Interviewer: The target is the IIB component of a cellobiose phosphotransferase system from Bacillota.

Target sequence: MLKIVICCGAGMSSSFLAQRLQREVEKRGLQDEINVDFYPLEAAGVANAKEKLENYDVAMCCPHLKIEVNQISKMFPDLKCALYIMPPKMYGTLYFDEVIQDAKDVKEAFDKTHMIPFHFPGEENPLMIRRCEAYRNRHQHKYD

Starting minibinder: QNFDDDFVVEDVDYEAEKKGGKYIGTVIRRAPASVFQNPFDRQVVIDMAKDIAKAVIYSEAGNGYINFGNFEPVIEQISDEILRVSLIEQ

Modelled complex:
């Protein structure tokens, strides 16, 4: 079971995005393999983040939360959940296959490196990265 | 329904600039017209675009603190399939 938490703001749209992903998990019959939950990190603040986030394998964070992610990384350098800032284009398009593949690849690489916050090679500043594809598919132009 | 909800954004473009000491972040969202005709779906696209605008403003500012309470959102329906969302520092 891969446990994913979408970390975003407090708005109704943020929880809606996590619900859409979880509905797609269920429609594909993947509920024994993948769970997608929501955590309003911006509103909840960083002080409680470790206890909440360590229930999950990967936190897929909205790109405007770079400051909060960096604060969590400094406060909890031994955090057992991968912290991953989605490229803005990935966040904005939210293609199921690409988001889930990134989450899988992030978890696999995090278990080997324990890099906090996590980034793929060459993506040290995720806000400069302009892909909606998963990192492994970054050279494909499947989505225009 | 792509992704089974009709809520599919086909493209996202964004830029930020600093003009006269003030930041502007602009996001262009492209989606099927039915997305923008549904008020709930349209608001979700606007909220996501505001998040992206904040992100690219942070990228332009580097590690500086930004108080987004000082920004005014401007939402413009450019065509049936194109929405422009800007955050403009006042």
């Amino acid at each position: 079971m891969l446990k994913i938490v979408i970390c975003c703001g407090a708005g109704m749209s943020s929880s809606f995005l996590a619900q859409r992903l979880q509905r797609e998990v269920e429609k594909r019959g993947l509920q024994d393999e993948i769970n997608v939950d929501f955590y309003p990190l911006e509103a909840a603040g960083v002080a409680n983040a470790k206890e909440k986030l360590e229930n999950y394998d990967v936190a897929m964070c909205c790109p405007h939360l770079k400051i909060e992610v960096n604060q969590i990384s400094k406060m909890f350098p031994d955090l057992k959940c991968a912290l991953y800032i989605m490229p803005p284009k990935m966040y904005g398009t939210l293609y199921f296959d690409e988001v889930i593949q990134d989450a899988k690849d992030v978890k696999e690489a995090f278990d080997k490196t324990h890099m906090i916050p996590f980034h793929f090679p060459g993506e040290e500043n995720p806000l400069m990265i302009r892909r909606c594809e998963a990192y492994r598919n970054r050279h494909q132009h499947k989505y225009d | 329904q792509n992704f089974d909800d009709d809520f599919v954004v086909e493209d996202v473009d964004y830029e930020a600039e600093k003009k006269g000491g003030k930041y502007i972040g602009t996001v262009i969202r492209r989606a099927p017209a039915s997305v923008f005709q549904n008020p709930f779906d349209r608001q979700v696209v606007i909220d996501m675009a505001k998040d992206i605008a904040k992100a690219v403003i942070y990228s332009e500012a580097g590690n500086g603190y930004i108080n987004f309470g000082n920004f005014e959102p401007v939402i413009e329906q450019i065509s049936d399939e194109i929405l422009r969302v800007s955050l403009i520092e006042q």

All structures and binding outcomes here are computed predictions, not measurements.

The first candidate is D47R. In the binder's second helix, D47 hydrogen-bonds to target S13. Is the variant predicted to bind more tightly than the starting design?

Designer: No, about as tightly. Arginine only grazes target G9, A10 and S13, and binder D11 loses its salt bridge to target K89. New contacts with target K66 may compensate. We keep D47.

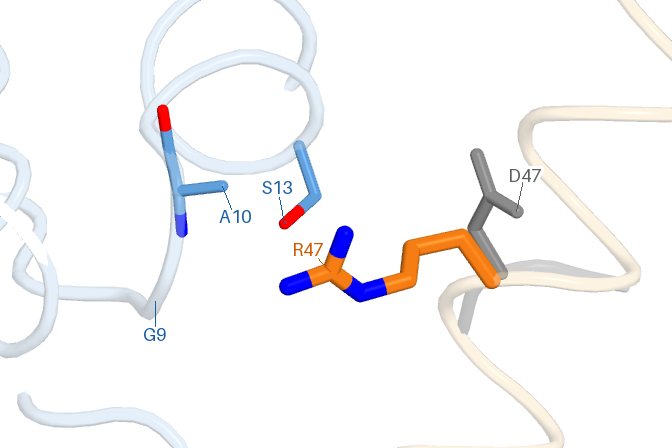
D47R beside target G9, A10 and S13, with the old side chain gray, the new one orange and target residues blue. Each close-up shows one of several predicted models, with close polar atoms joined by dashes; a bond that most other predictions lack is treated as absent in the text.

Interviewer: In the same helix, V44 touches target S13 and F16, while M48 lies against target L17, Y91 and G92. What does V44I+M48F do to the predicted strength of the complex?

Designer: It weakens it. I44 keeps only F16, and F48 trades Y91 and G92 for target S13 and L94. Flexible methionine may fit better than a rigid ring, though either swap could be responsible.

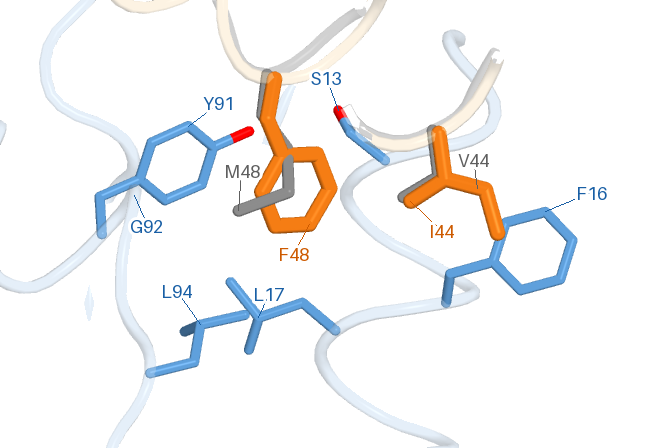
V44I+M48F with target S13, F16, L17, Y91, G92 and L94.

Interviewer: D4, in the binder's opening loop, brushes target E24, and S59, in the second helix, rests on target L127. What is your verdict on D4S+S59A?

Designer: Favourable: predicted binding goes up, making this the best design so far. The S4 backbone hydrogen-bonds to target R20, and A59 stays on L127. Removing an acid near E24 could help, as could putting helix-friendly alanine against leucine, but I can't separate the two.

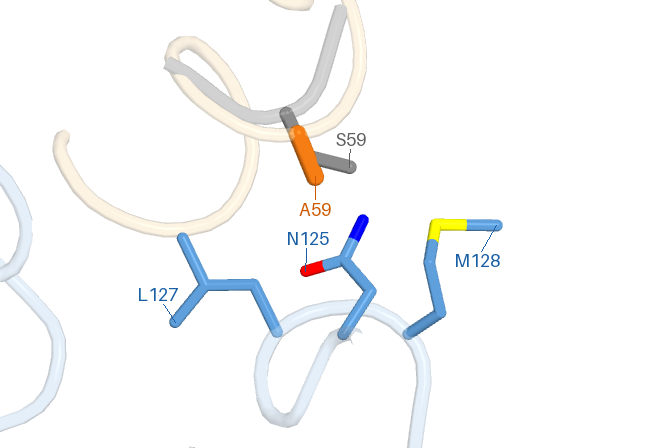
S59A with target N125, L127 and M128.

Interviewer: Loop residue F3 now just skims target R20, and helical K54 contacts target H64. Might F3R+K54P be expected to bind more poorly?

Designer: Yes, far more poorly. R3 finds no stable partner, while P54 still touches H64. Proline lacks the backbone hydrogen a helix needs, so it may distort this one. Arginine may also be unwelcome near R20.

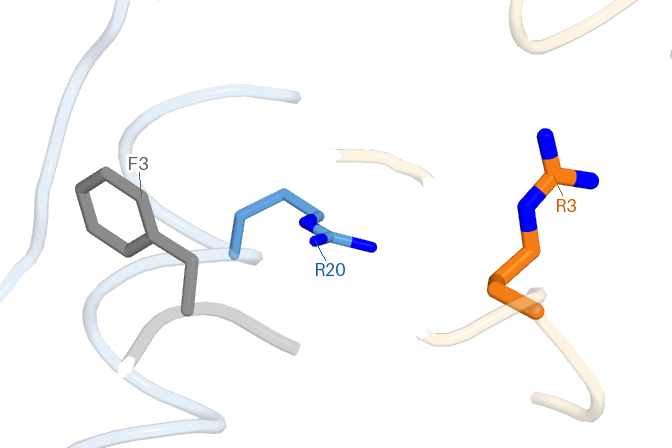
F3R near target R20, with the old binder overlaid on the new pose.

Interviewer: Loop residue F7 leans on target R20 and hydrogen-bonds to it through its own backbone. True or false: F7I is predicted to bind less tightly than the best design so far.

Designer: False, it is roughly equal. I7 keeps the backbone bond and rests on target F16 instead, so a ring seems optional here. F7 stays.

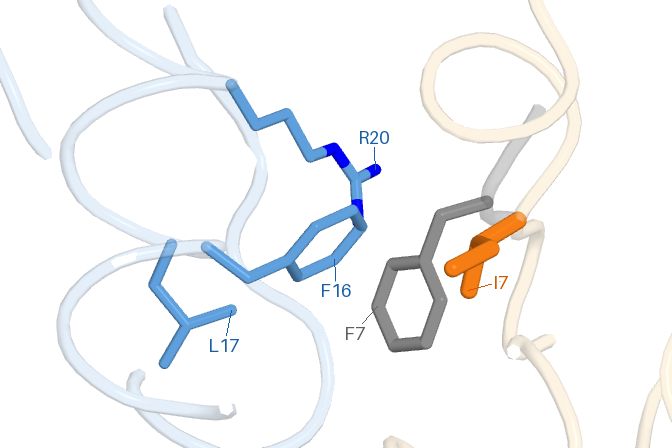
F7I with target F16, L17 and R20.

Interviewer: R29, on the binder's second strand, hydrogen-bonds to the backbone of target G92. How does R29Y compare in predicted affinity?

Designer: It outperforms the best design so far and replaces it. Tyrosine keeps the bond and also lies against G92, while binder V12 and Y14 gain hydrogen bonds to target K89. Glycine leaves the backbone exposed, which probably suits a flat ring with a polar tip.

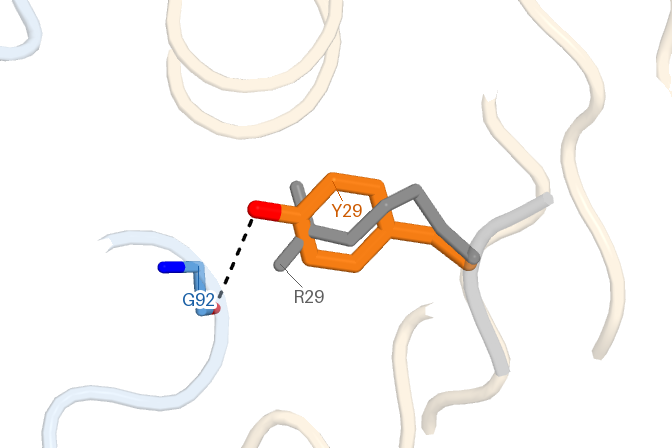
R29Y beside target G92.

Interviewer: F3 now sits against target F16, and D41, in the second helix, has no lasting target contact. Is F3Y+D41L predicted to bind more tightly?

Designer: Yes, and both swaps carry forward. Y3 stays on F16, L41 joins it, and binder F7 reaches target L17. Binder D5 moves its salt bridge from target R23 to K27. More hydrophobic cover for F16 is a plausible reason, although neither swap is tried alone.

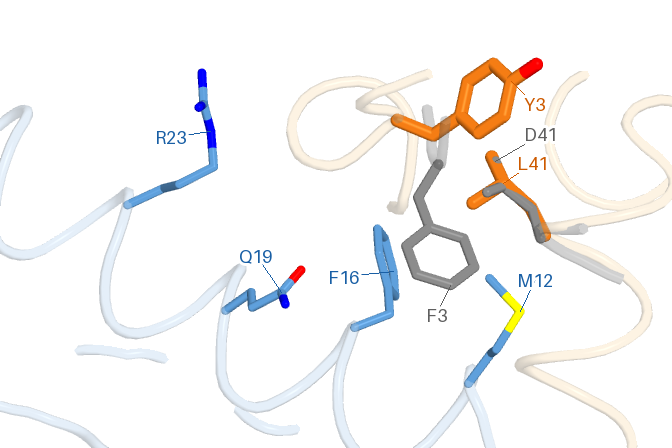
F3Y+D41L with target M12, F16, Q19 and R23.

Interviewer: F7 touches target F16, L17 and R20, and A59 touches target L127 and M128. What does F7W+A59L do to the modelled strength of the complex?

Designer: Nothing notable, so neither is kept. W7 gives up L17 but reaches target T93 and L94, while L59 has the same partners as alanine. The extra bulk seems tolerated without being useful.

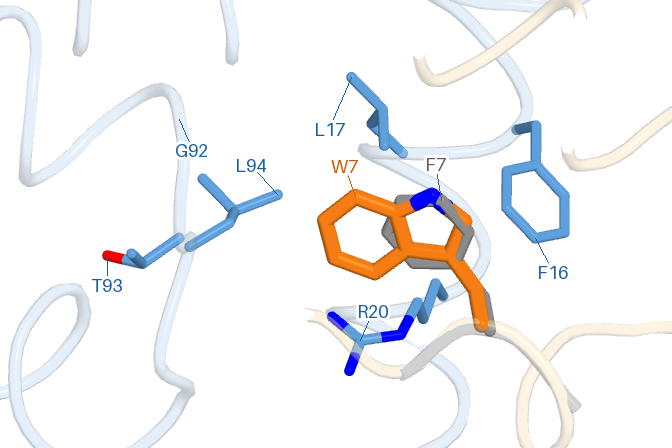
F7W with target F16, L17, R20, G92, T93 and L94.

Interviewer: What verdict would you give A59G, which removes the methyl group facing target L127 and M128?

Designer: Neutral: predicted binding is flat. Glycine hardly reaches either residue, suggesting that this packing contributes little. Alanine stays.

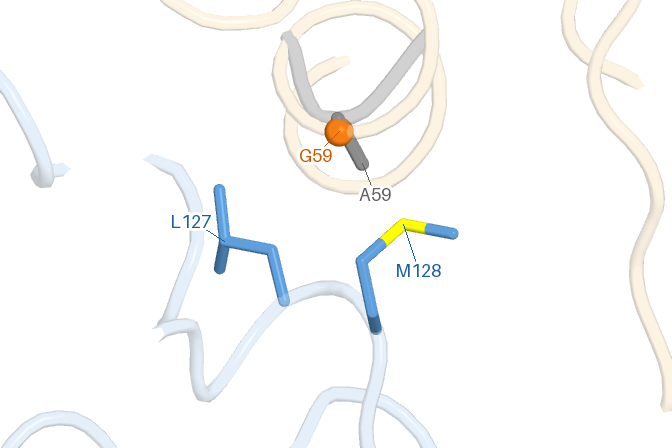
A59G with target L127 and M128.

Interviewer: F40, in the second helix, contacts target F16, and A59 still meets target L127 and M128. Might F40S+A59D be expected to bind more poorly?

Designer: Yes, by a wide margin. S40 leaves F16 and only brushes target M12, and binder F7 and V44 both lose target L17. D59 hydrogen-bonds to target N125 but puts a charge against L127. Either the thinner hydrophobic cluster or that charge could explain the drop.

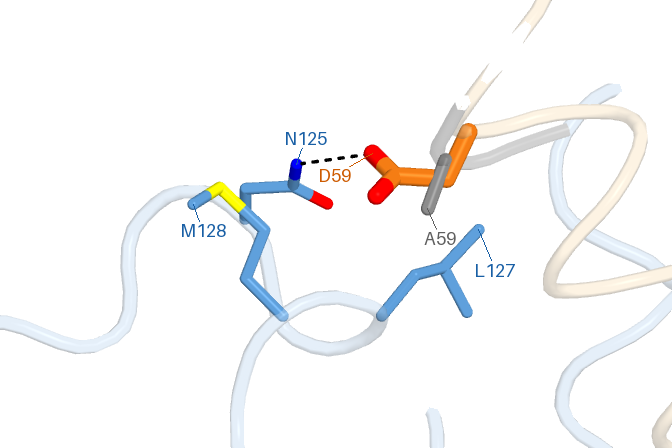
A59D with target N125, L127 and M128.

Interviewer: S4 touches and hydrogen-bonds to target R20, and Y29 does likewise with target G92. True or false: S4P+Y29L is predicted to bind less tightly.

Designer: True, much less tightly. Neither new residue holds a steady contact, and binder V12 loses its bond to target K89. Proline cannot donate a backbone hydrogen bond and leucine has no hydroxyl, so two anchors probably go at once.

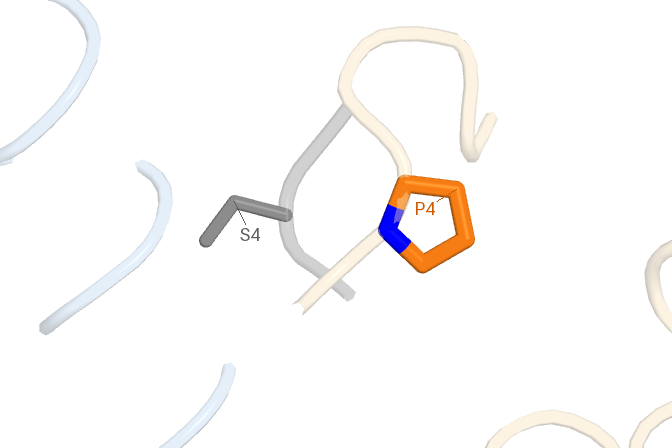
S4P, with the old binder overlaid on the new pose and no target residue close enough to draw.

Interviewer: Y29 holds target G92, while helical D51 touches target H64 and Y91 and hydrogen-bonds to the latter. How does Y29E+D51E compare in predicted affinity?

Designer: It falls far short of the best design so far. E29 scarcely meets G92. E51 keeps the aspartate's contacts, but its longer side chain comes close to target E42. Both the lost ring and repulsion between those acids are plausible causes.

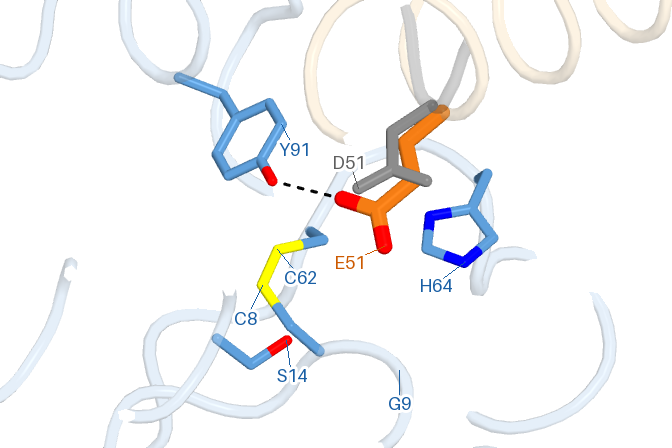
D51E with nearby target residues, including H64 and Y91.

Interviewer: On the first strand, V12 contacts target K89 and G92, and Y14 contacts target P88, K89 and R130. Both hydrogen-bond to K89. Is V12I+Y14W predicted to bind more tightly?

Designer: No, less tightly. I12 shifts from K89 toward target T93. W14 keeps the tyrosine's packing and its backbone bond to R130, but both hydrogen bonds to K89 disappear, which may be the cost.

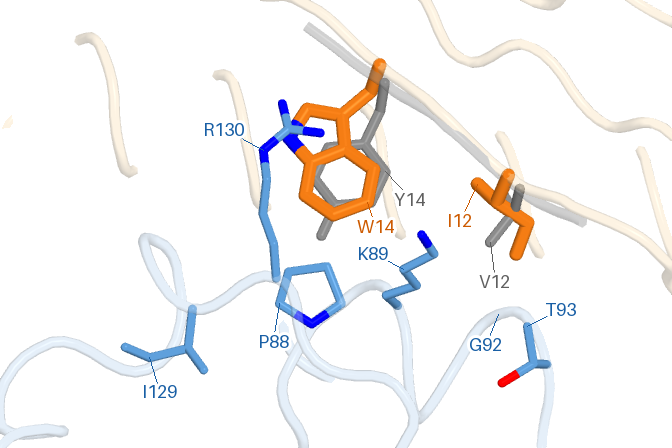
V12I+Y14W with target P88, K89, G92, T93 and R130.

Interviewer: With V12 against target K89 and G92, and K54 against target H64, what does V12R+K54P do to the predicted strength of the complex?

Designer: It weakens it greatly. The binder has no reliable placement, so I can't describe new contacts. Both candidates containing K54P fare very badly, which points toward helix disruption, though arginine beside K89 could also hurt.

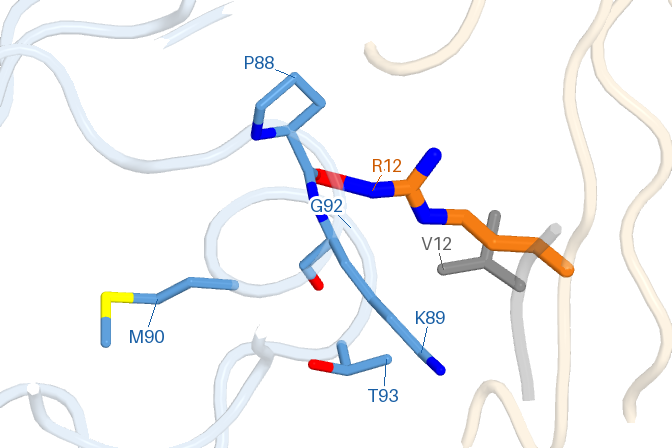
V12R with target P88, K89, M90, G92 and T93.

Interviewer: Y58, in the second helix, rests on target I67. What is your verdict on Y58R?

Designer: Neutral, with little change in predicted binding. Arginine still meets I67, probably through its hydrocarbon stem, and adds a hydrogen bond to the backbone of target H64. That brings no clear benefit, so Y58 remains.

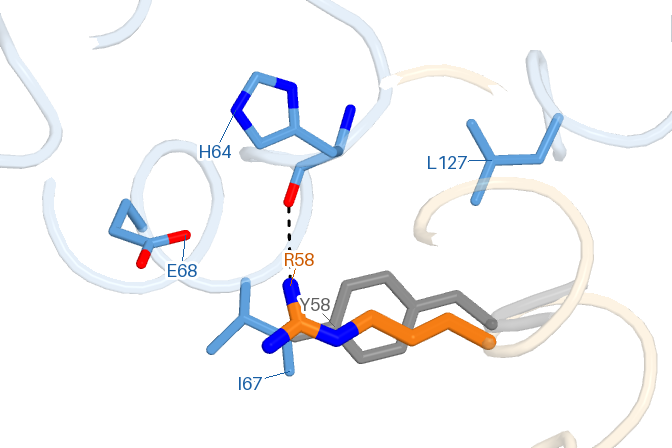
Y58R with target H64, I67, E68 and L127.

Interviewer: V44 nestles among target S13, F16 and L17, and A59 lies against target L127 and M128. Might V44F+A59G be expected to bind more poorly?

Designer: Yes, far more poorly. F44 keeps F16 but trades S13 and L17 for target M12, and binder D47 loses S13 too. G59 again makes only faint contact. Since A59G alone is neutral, V44F is the likely cause, its ring probably being too large for the site.

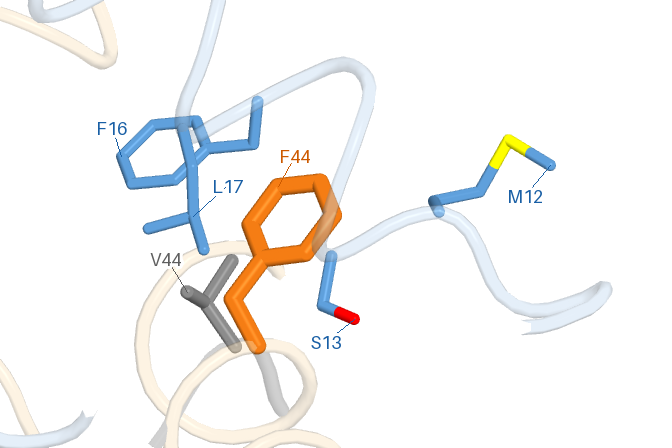
V44F with target M12, S13, F16 and L17.

Interviewer: Which design is best overall?

Designer: The one carrying F3Y+D4S+R29Y+D41L+S59A. It is predicted to bind far better than the start, with a confidently modelled interface.

Final sequence: QNYSDDFVVEDVDYEAEKKGGKYIGTVIYRAPASVFQNPFLRQVVIDMAKDIAKAVIYAEAGNGYINFGNFEPVIEQISDEILRVSLIEQ

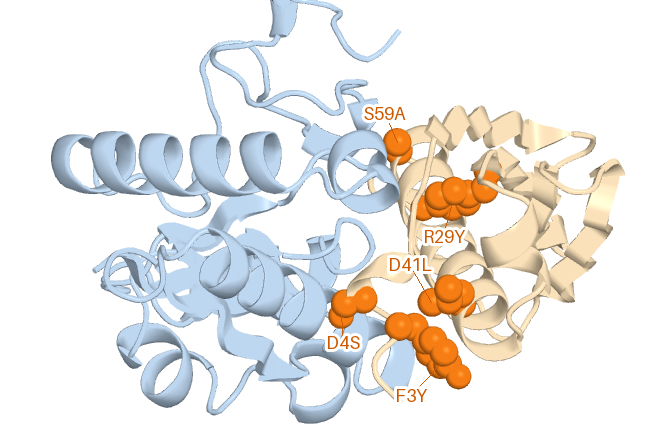
The final complex, with the target pale blue, the binder pale orange and side chains that differ from the start as orange spheres.

Interviewer: What does this target want from a binder?

Designer: The predictions favor hydrophobic cover for target F16 and L17, supplied by binder Y3, F7, F40, L41, V44 and M48, with a small residue at 44. They also favor tyrosine at binder 29 against target G92, the clearest single gain. Around these sit hydrogen bonds from binder S4 and F7 to target R20, from binder V12 and Y14 to target K89, and from binder D51 to target Y91.

Binder positions 7, 47 and 58 tolerate the alternatives tried, and 59 accepts uncharged residues of different sizes. The predictions argue against proline at 4 or 54, extra bulk at 12, 14, 44 or 48, losing the ring at 29 or 40, a longer acid at 51 and an acid at 59. Those warnings come from paired swaps, so the blame on any one position is less certain.